Tuning a nanobody against the RNA-binding protein KhpA

The target, KhpA (possibly a single domain of it): MNLIQRDLSTVGFVEGSGMKDLIEIIAKALVDHPEEVNIREVEGEKTTVLELRVAKDDLGKVIGKQGKTARAMRTILNANATKLKKRAVLEIIE

The starting nanobody: QVQLVESGGGLVQVGGSLRLSCVVSGSDISNYSMGWYRQAPGKRREMVADIFASGTKMYAGSVKGRFTISRDNAKKTSYLQMNNVKPEDTGVYYCRLNSSRIYWGQGTQVTVSS

Co-folded model of the target and the binder:
């Protein structure tokens, strides 16, 4: 699958769904099987948990060497969550 | 029970146009991404277009500029406008809803003839 142009101007600016969309777009850009990407939002009391599922063969692509990709996604997520005055956690589910 | 029902498939000549619709029952769609994926015989299901809750759109390179995805949240519907169709666009087109899990429709056949 070719990663072509995206409209990145809306990423991270839509309240409520912005954090979920942000991670979903990034994941689909990184994986070979975007049809298997699923992200679920679970609301806790003060924390939103984003559960990311990808194909087994794509786990390494979202985690990255020494976890660097997952850490970068968490950094971006936390910056976005702070802007929305929320706390968010990314869980990559096998 | 979430159900996705595609419609609008059929026979279309090369260079023609077709509009696909996907109606969702049993769930709201406003907070979820929707998409259109297609499968030719003997091949993997491939992404055609996604539309996110924010309205952001994502297209496969092979259809960019020719296809347009849209949604109507009030009608719980996603659309795929297919313009300037080519023989390689032939396949079964599946609607996708990405909520608590991935939901698929049963598919609608699109056949592009010369």
């Amino acid at each position: 699958m070719n990663l072509i142009q995206r409209d990145l101007s809306t990423v991270g600016f839509v309240e409520g769904s912005g954090m979920k969309d942000l991670i979903e777009i990034i994941a689909k850009a990184l994986v070979d099987h975007p049809e298997e990407v699923n992200i679920r939002e679970v609301e806790g009391e003060k924390t939103t948990v984003l559960e990311l599922r990808v194909a087994k063969d794509d786990l390494g692509k979202v985690i990255g060497k020494q976890g660097k990709t997952a850490r970068a996604m968490r950094t971006i997520l936390n910056a976005n969550a702070t802007k929305l005055k929320k706390r968010a956690v990314l869980e990559i589910i096998e | 029970q979430v159900q996705l029902v595609e419609s609008g498939g059929g026979l279309v000549q090369v260079g023609g146009s077709l509009r696909l619709s996907c109606v969702v029952s049993g769930s709201d769609i406003s907070n979820y991404s929707m998409g259109w994926y297609r499968q030719a015989p003997g091949k993997r299901r491939e992404m055609v277009a996604d539309i996110f809750a924010s309205g952001t759109k994502m297209y496969a390179g092979s259809v960019k500029g020719r296809f347009t995805i849209s949604r109507d949240n009030a009608k719980k519907t996603s659309y795929l406008q297919m313009n300037n169709v080519k023989p390689e666009d032939t396949g079964v087109y599946y609607c996708r809803l990405n909520s608590s899990r991935i939901y698929w429709g049963q598919g609608t056949q699109v056949t592009v003839s010369s």

Residues are numbered sequentially along each chain, not by an antibody scheme. All structures here are models, and every verdict on binding is a prediction drawn from the modeled interface rather than a measurement.

The site on the target has two neighboring parts. One is a helical face carrying K20, D21, E24, I25, K28 and A29, which the nanobody meets with CDR1 and CDR2. The other runs from H33 through a short helical turn (P34, E35, E36) and V37 into a strand (N38, I39, R40), and is met mainly by CDR3 and the framework. Each design below is made from, and compared with, the working design: the best one so far, beginning with the starting nanobody.

Design 1. The replacements are S54→P and T56→I, both in CDR2. S54 packs against target V14 and hydrogen-bonds to target D21 through both backbone and side chain, while T56 only grazes target T10 and I25. The pair is predicted to diminish binding sharply, and the model finds no reliable placement for the nanobody. Proline is the likelier cause, since it has neither a backbone NH nor a hydroxyl to offer D21 and also constrains the loop, but the two replacements are not separated here.

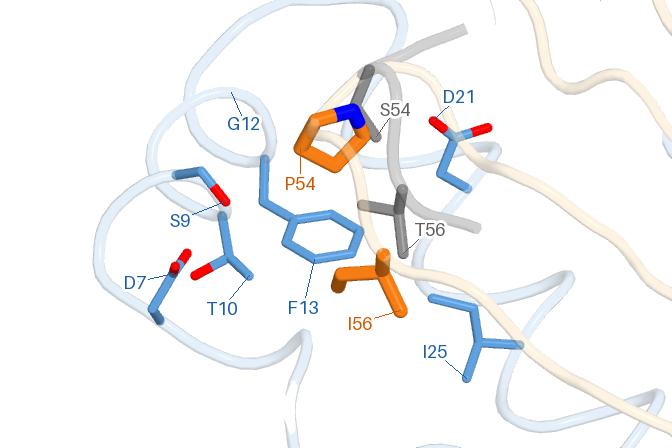
S54→P and T56→I near target T10, F13, D21 and I25, with old side chains in gray, new ones in orange and target residues in blue. The close-ups each come from a single predicted structure, whose polar contacts are dashed; the discussion ignores those that don't recur across predictions.

Design 2. Y32→W enlarges a CDR1 aromatic that just brushes target K20. Predicted binding diminishes, and the complex cannot be modeled with confidence. So light a contact does not explain the loss. Perhaps the larger ring disturbs the loop, where the adjacent N31 and S33 hydrogen-bond to target K20 and E24.

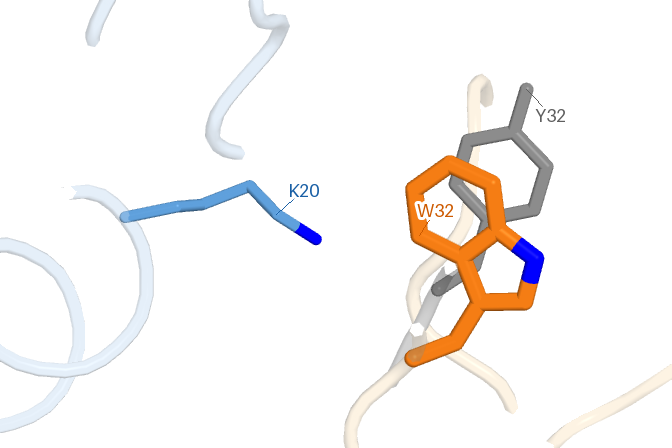
Y32→W beside target K20.

Design 3. D50→Y replaces the CDR2 aspartate that packs against target K28 and forms a salt bridge with it. A large drop in binding is predicted, with no dependable binding geometry. Tyrosine cannot balance the lysine's charge and needs much more room, so lost charge pairing and crowding are both plausible causes.

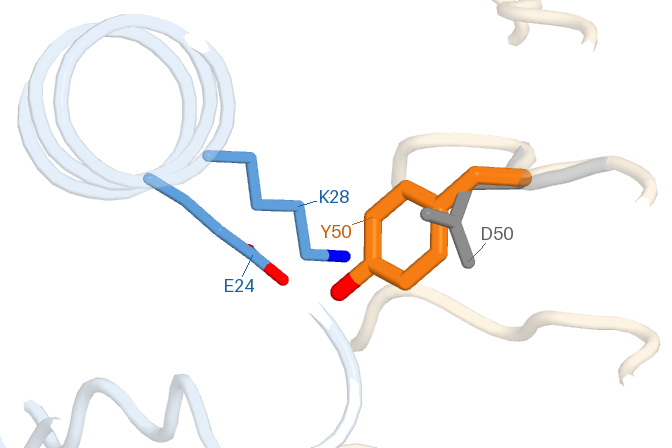
D50→Y near target E24 and K28, with the variant superimposed on the earlier design's pose.

Design 4. R96→K exchanges one positive residue for another in CDR3. The arginine hydrogen-bonds to the backbone of target E35 and V37 and lies close to the like-charged target K28. This replacement is predicted to boost binding. The lysine bonds to the backbone of target P34 and E35, while binder M58 loses its packing against target R6. The positive charge is still near K28, so the gain probably comes from fit: a compact amino group may sit among these backbone carbonyls better than arginine's broad, flat head. The working design now carries K96.

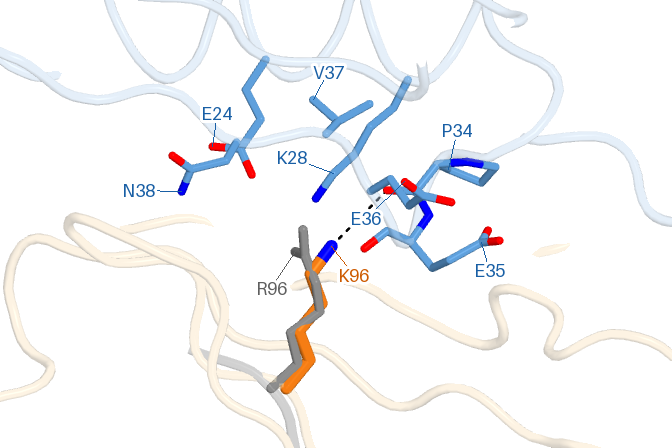
R96→K among target K28, P34, E35, E36 and V37.

Design 5. A53→T in CDR2 is paired with R101→S in CDR3. The old residues make only glancing contact, A53 with target D21 and R101 with target N38. Predicted binding is essentially unchanged. T53 hydrogen-bonds to D21 through backbone and side chain, and S101 remains marginal. Binder S54 already serves D21, so another donor may add little. Neither replacement is kept.

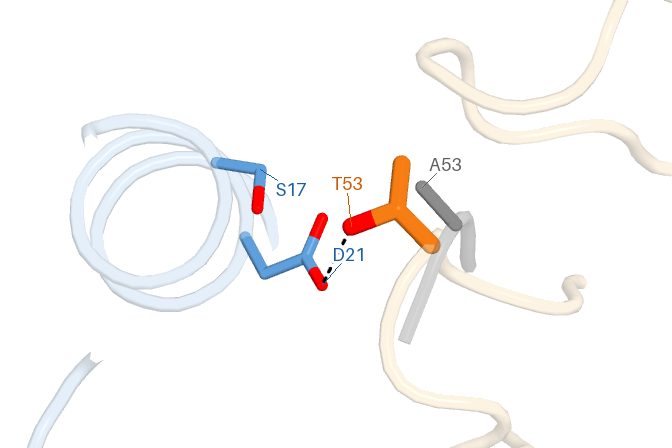
A53→T near target S17 and D21.

Design 6. The replacements are T56→L and S99→V. T56 lightly touches target T10 and I25, and S99, in CDR3, hydrogen-bonds through its backbone to target N38. Together they are predicted to diminish binding. L56 packs against target F13 and I25, and V99 keeps the backbone bond, so the contacts do not account for the loss. The branched valine may strain CDR3, or leucine may be the wrong shape for its new neighbors.

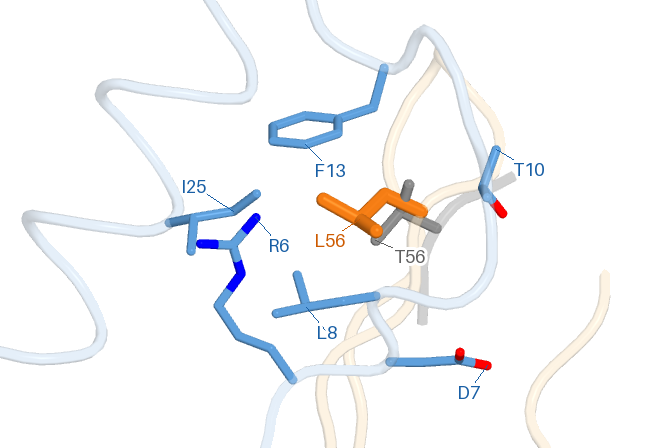
T56→L near target T10, F13 and I25.

Design 7. K96→R restores the original arginine, alongside S99→M. K96 bonds to the backbone of target P34 and E35, and the backbone of S99 bonds to target N38. The prediction is diminished binding. R96 bonds to the backbone of target V37 instead, and binder N98 loses its own bond to that backbone. M99 retains the N38 bond, and binder T56 gains packing against target I25. The result agrees with the preference for lysine in design 4, though the bulky methionine may contribute. K96 and S99 stay.

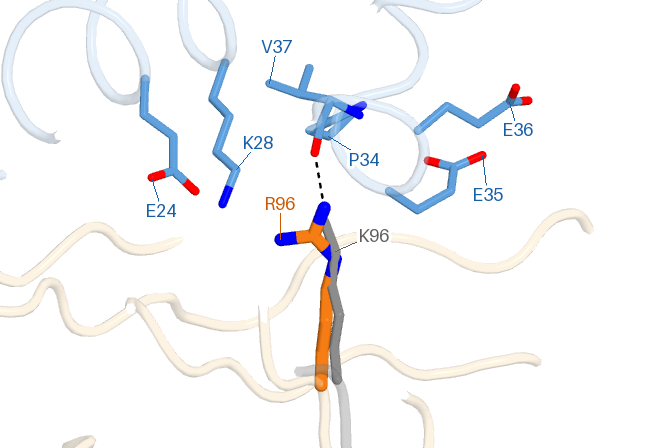
K96→R near target K28, P34, E35 and V37.

Design 8. S33→N in CDR1 comes with F52→K in CDR2. S33 hydrogen-bonds to target E24, and F52 lies against target D21, E24 and I25. Binding is predicted to diminish greatly, and no trustworthy complex emerges. Lysine might seem a good partner for two acidic residues, but a ring can cover their carbon stems and I25 in a way that a thin, charged chain cannot. Asparagine may also be too long for the bond to E24, so either replacement could be responsible.

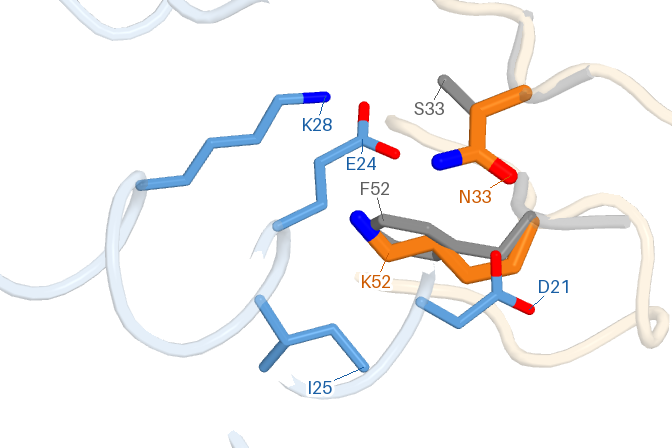
F52→K and S33→N near target D21, E24, I25 and K28, with the variant overlaid on the earlier design's pose.

Design 9. S100→D puts a negative charge on a CDR3 residue that skims target N38 and R40. It is predicted to diminish binding. The aspartate stays just as peripheral and forms no salt bridge with R40. The contacts offer no explanation for the decline, but they show that placing an acid near an arginine does not ensure that they pair.

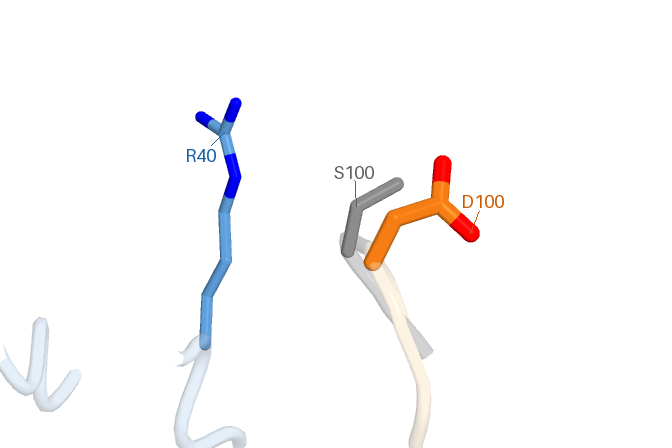
S100→D beside target R40.

Design 10. F52→A and S54→G shrink two CDR2 residues. F52 covers target D21, E24 and I25, and S54 bonds to D21 through backbone and side chain. The pair is predicted to diminish binding severely, leaving the nanobody without a well-defined position. As in design 8, the ring is gone, which suggests that its packing matters. Glycine may add to the damage by loosening the loop.

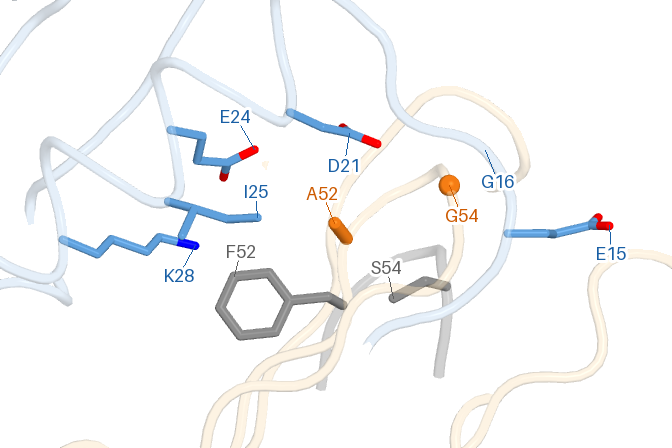
F52→A and S54→G near target D21, E24, I25 and K28.

Design 11. S54→Y places a large aromatic where serine makes its backbone and side-chain bonds to target D21. The model predicts no appreciable change in binding. Y54 keeps the backbone bond and packs against target E15 and S17. Elsewhere, binder Y37 gains a bond to the backbone of target P34, and binder F52 and T56 gain packing against target K28 and I25, respectively. The serine hydroxyl therefore seems dispensable when other contacts compensate. The working design keeps S54.

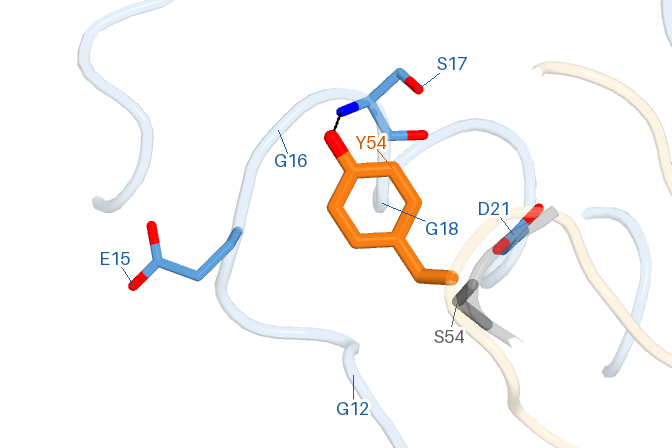
S54→Y near target E15, S17 and D21.

Design 12. The replacements are T56→I and S99→A. T56 makes faint contact with target T10 and I25, and S99 bonds through its backbone to target N38. This combination is predicted to boost binding. I56 packs against target F13 and I25, A99 preserves the backbone bond, and binder F52 gains contact with target K28. Isoleucine keeps threonine's branching while presenting a nonpolar surface to nonpolar partners, and alanine asks for little room. Leucine reached the same partners in design 6, so the difference may lie in shape at 56 or size at 99. Neither is tested alone, and both replacements join the working design.

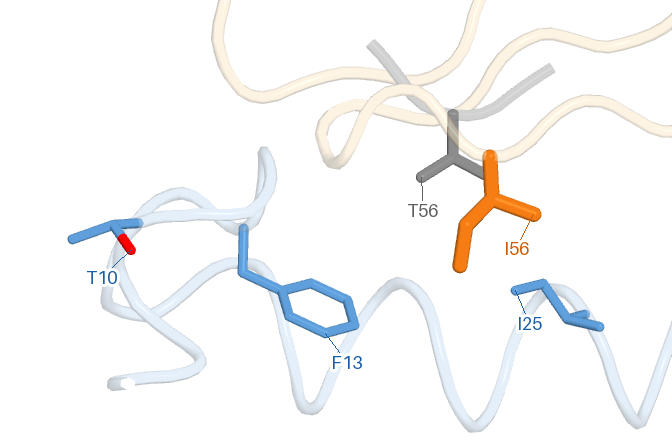
T56→I near target T10, F13 and I25.

Design 13. A53→S is combined with N98→G in CDR3. The backbone of A53 bonds to target D21, while N98 hydrogen-bonds to target E24, N38 and the backbone of V37. Predicted binding diminishes steeply, and the model cannot settle on a complex. Glycine gives up the asparagine's side-chain bonds and makes the loop more flexible, which may be costly in this particular sequence. The pair alone cannot show which replacement matters.

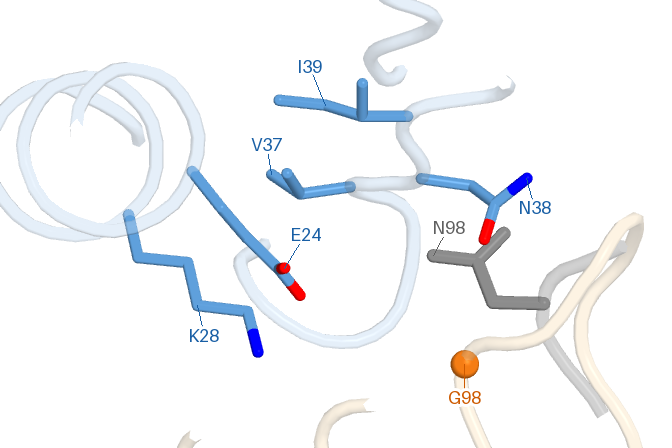
N98→G near target E24, V37 and N38.

Design 14. A53→S is now made alone, at the residue whose backbone bonds to target D21. Predicted binding holds about level. S53 bonds to D21 through its side chain instead, and framework R44 loses its salt bridge with target E35. Since serine is tolerated, the loss in design 13 probably stems from N98→G or from the combination. A53 stays.

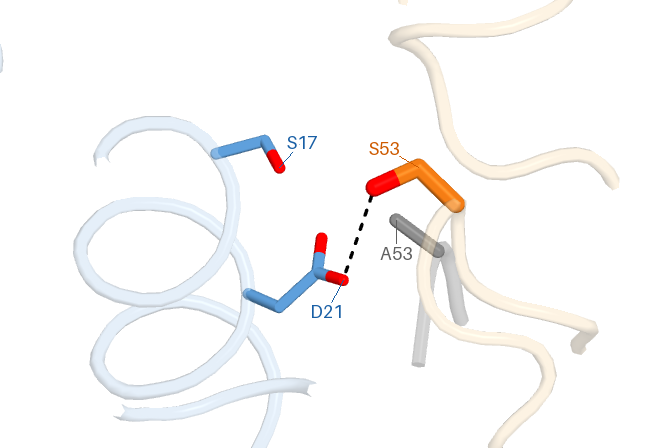
A53→S near target S17 and D21.

Design 15. N31→G in CDR1 accompanies N98→G and S100→D in CDR3. The backbone of N31 bonds to target K20, N98 bonds to target E24, N38 and the V37 backbone, and S100 grazes target N38 and R40. The three together are predicted to boost binding. G31 keeps its backbone bond, G98 merely brushes N38, and D100 remains peripheral. The contacts do not explain the gain, and both CDR3 replacements appeared in losing designs, 9 and 13. The glycines may let the loops settle differently in this combination, but no single replacement can take the credit. All three enter the working design.

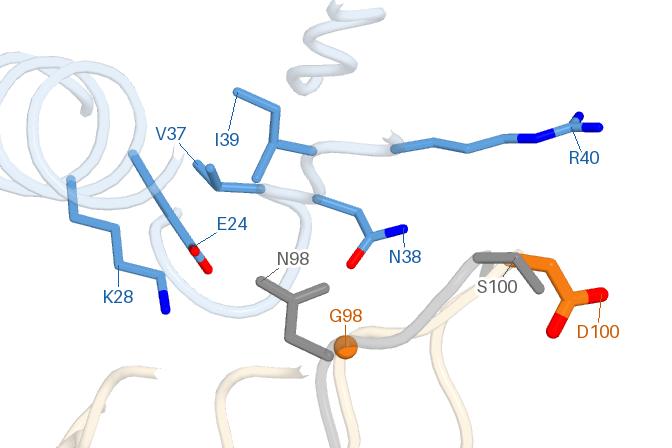
N98→G and S100→D near target E24, V37, N38 and R40.

Design 16. The replacements are D28→T in CDR1 and A53→S. Binder D28 has no persistent contact with the target, and A53 now only brushes target D21. Binding is predicted to stay much the same. T28 also makes no lasting contact, while S53 bonds to D21 through backbone and side chain. As in designs 5 and 14, a hydroxyl at 53 finds a partner without a predicted benefit. Neither replacement is adopted.

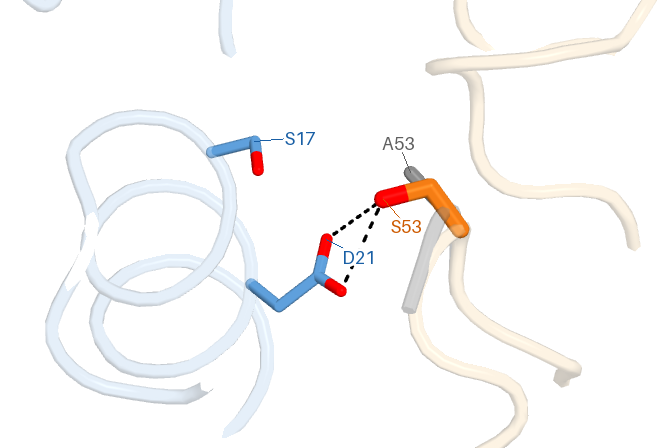
A53→S beside target S17 and D21.

The best overall is design 15, which carries N31→G, T56→I, R96→K, N98→G, S99→A and S100→D. Its interface is modeled with confidence, and it is predicted to bind far better than the starting nanobody.

Its sequence: QVQLVESGGGLVQVGGSLRLSCVVSGSDISGYSMGWYRQAPGKRREMVADIFASGIKMYAGSVKGRFTISRDNAKKTSYLQMNNVKPEDTGVYYCKLGADRIYWGQGTQVTVSS

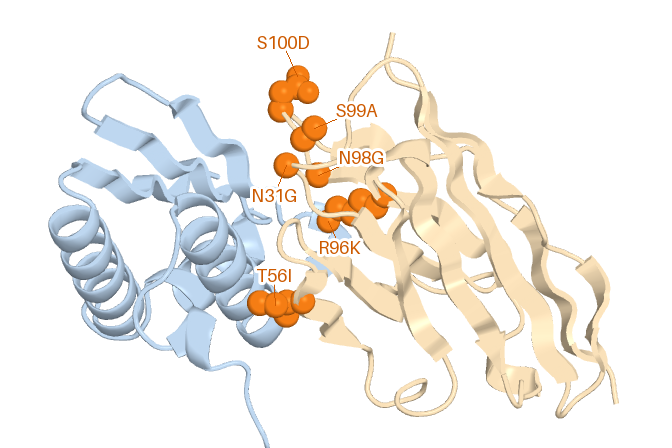
The whole final complex, with the target in pale blue, the nanobody in pale orange and side chains that differ from the start as orange spheres.

On the target's helical face, the predictions favor an acid at binder position 50 to pair with K28, and an aromatic ring at 52 to cover D21, E24, I25 and K28. Binder S33 bonds to target E24, and the binder backbone at 31 and 54 bonds to target K20 and D21. Nonpolar binder residues complete this side, with I56 against target I25 and M58 against target K28 and A29.

Along the turn and strand, the predictions favor lysine over arginine at binder position 96, where it bonds to the backbone of target P34, E35 and V37. A small residue at 99 appears preferable, with its backbone bonded to target N38. Binder Y37, M47, I102 and W104 pack around target P34 to N38, and binder R44 engages target H33 and E35, although none of these five is varied here.

The predictions argue against tryptophan at binder position 32 and tyrosine at 50. On evidence from paired replacements, they also disfavor losing the ring at 52, proline at 54, and valine or methionine at 99. Extra hydrogen bonds from 53 bring no predicted gain. G98 and D100 are favored only together with G31 in the final combination, and should not be assumed to help separately.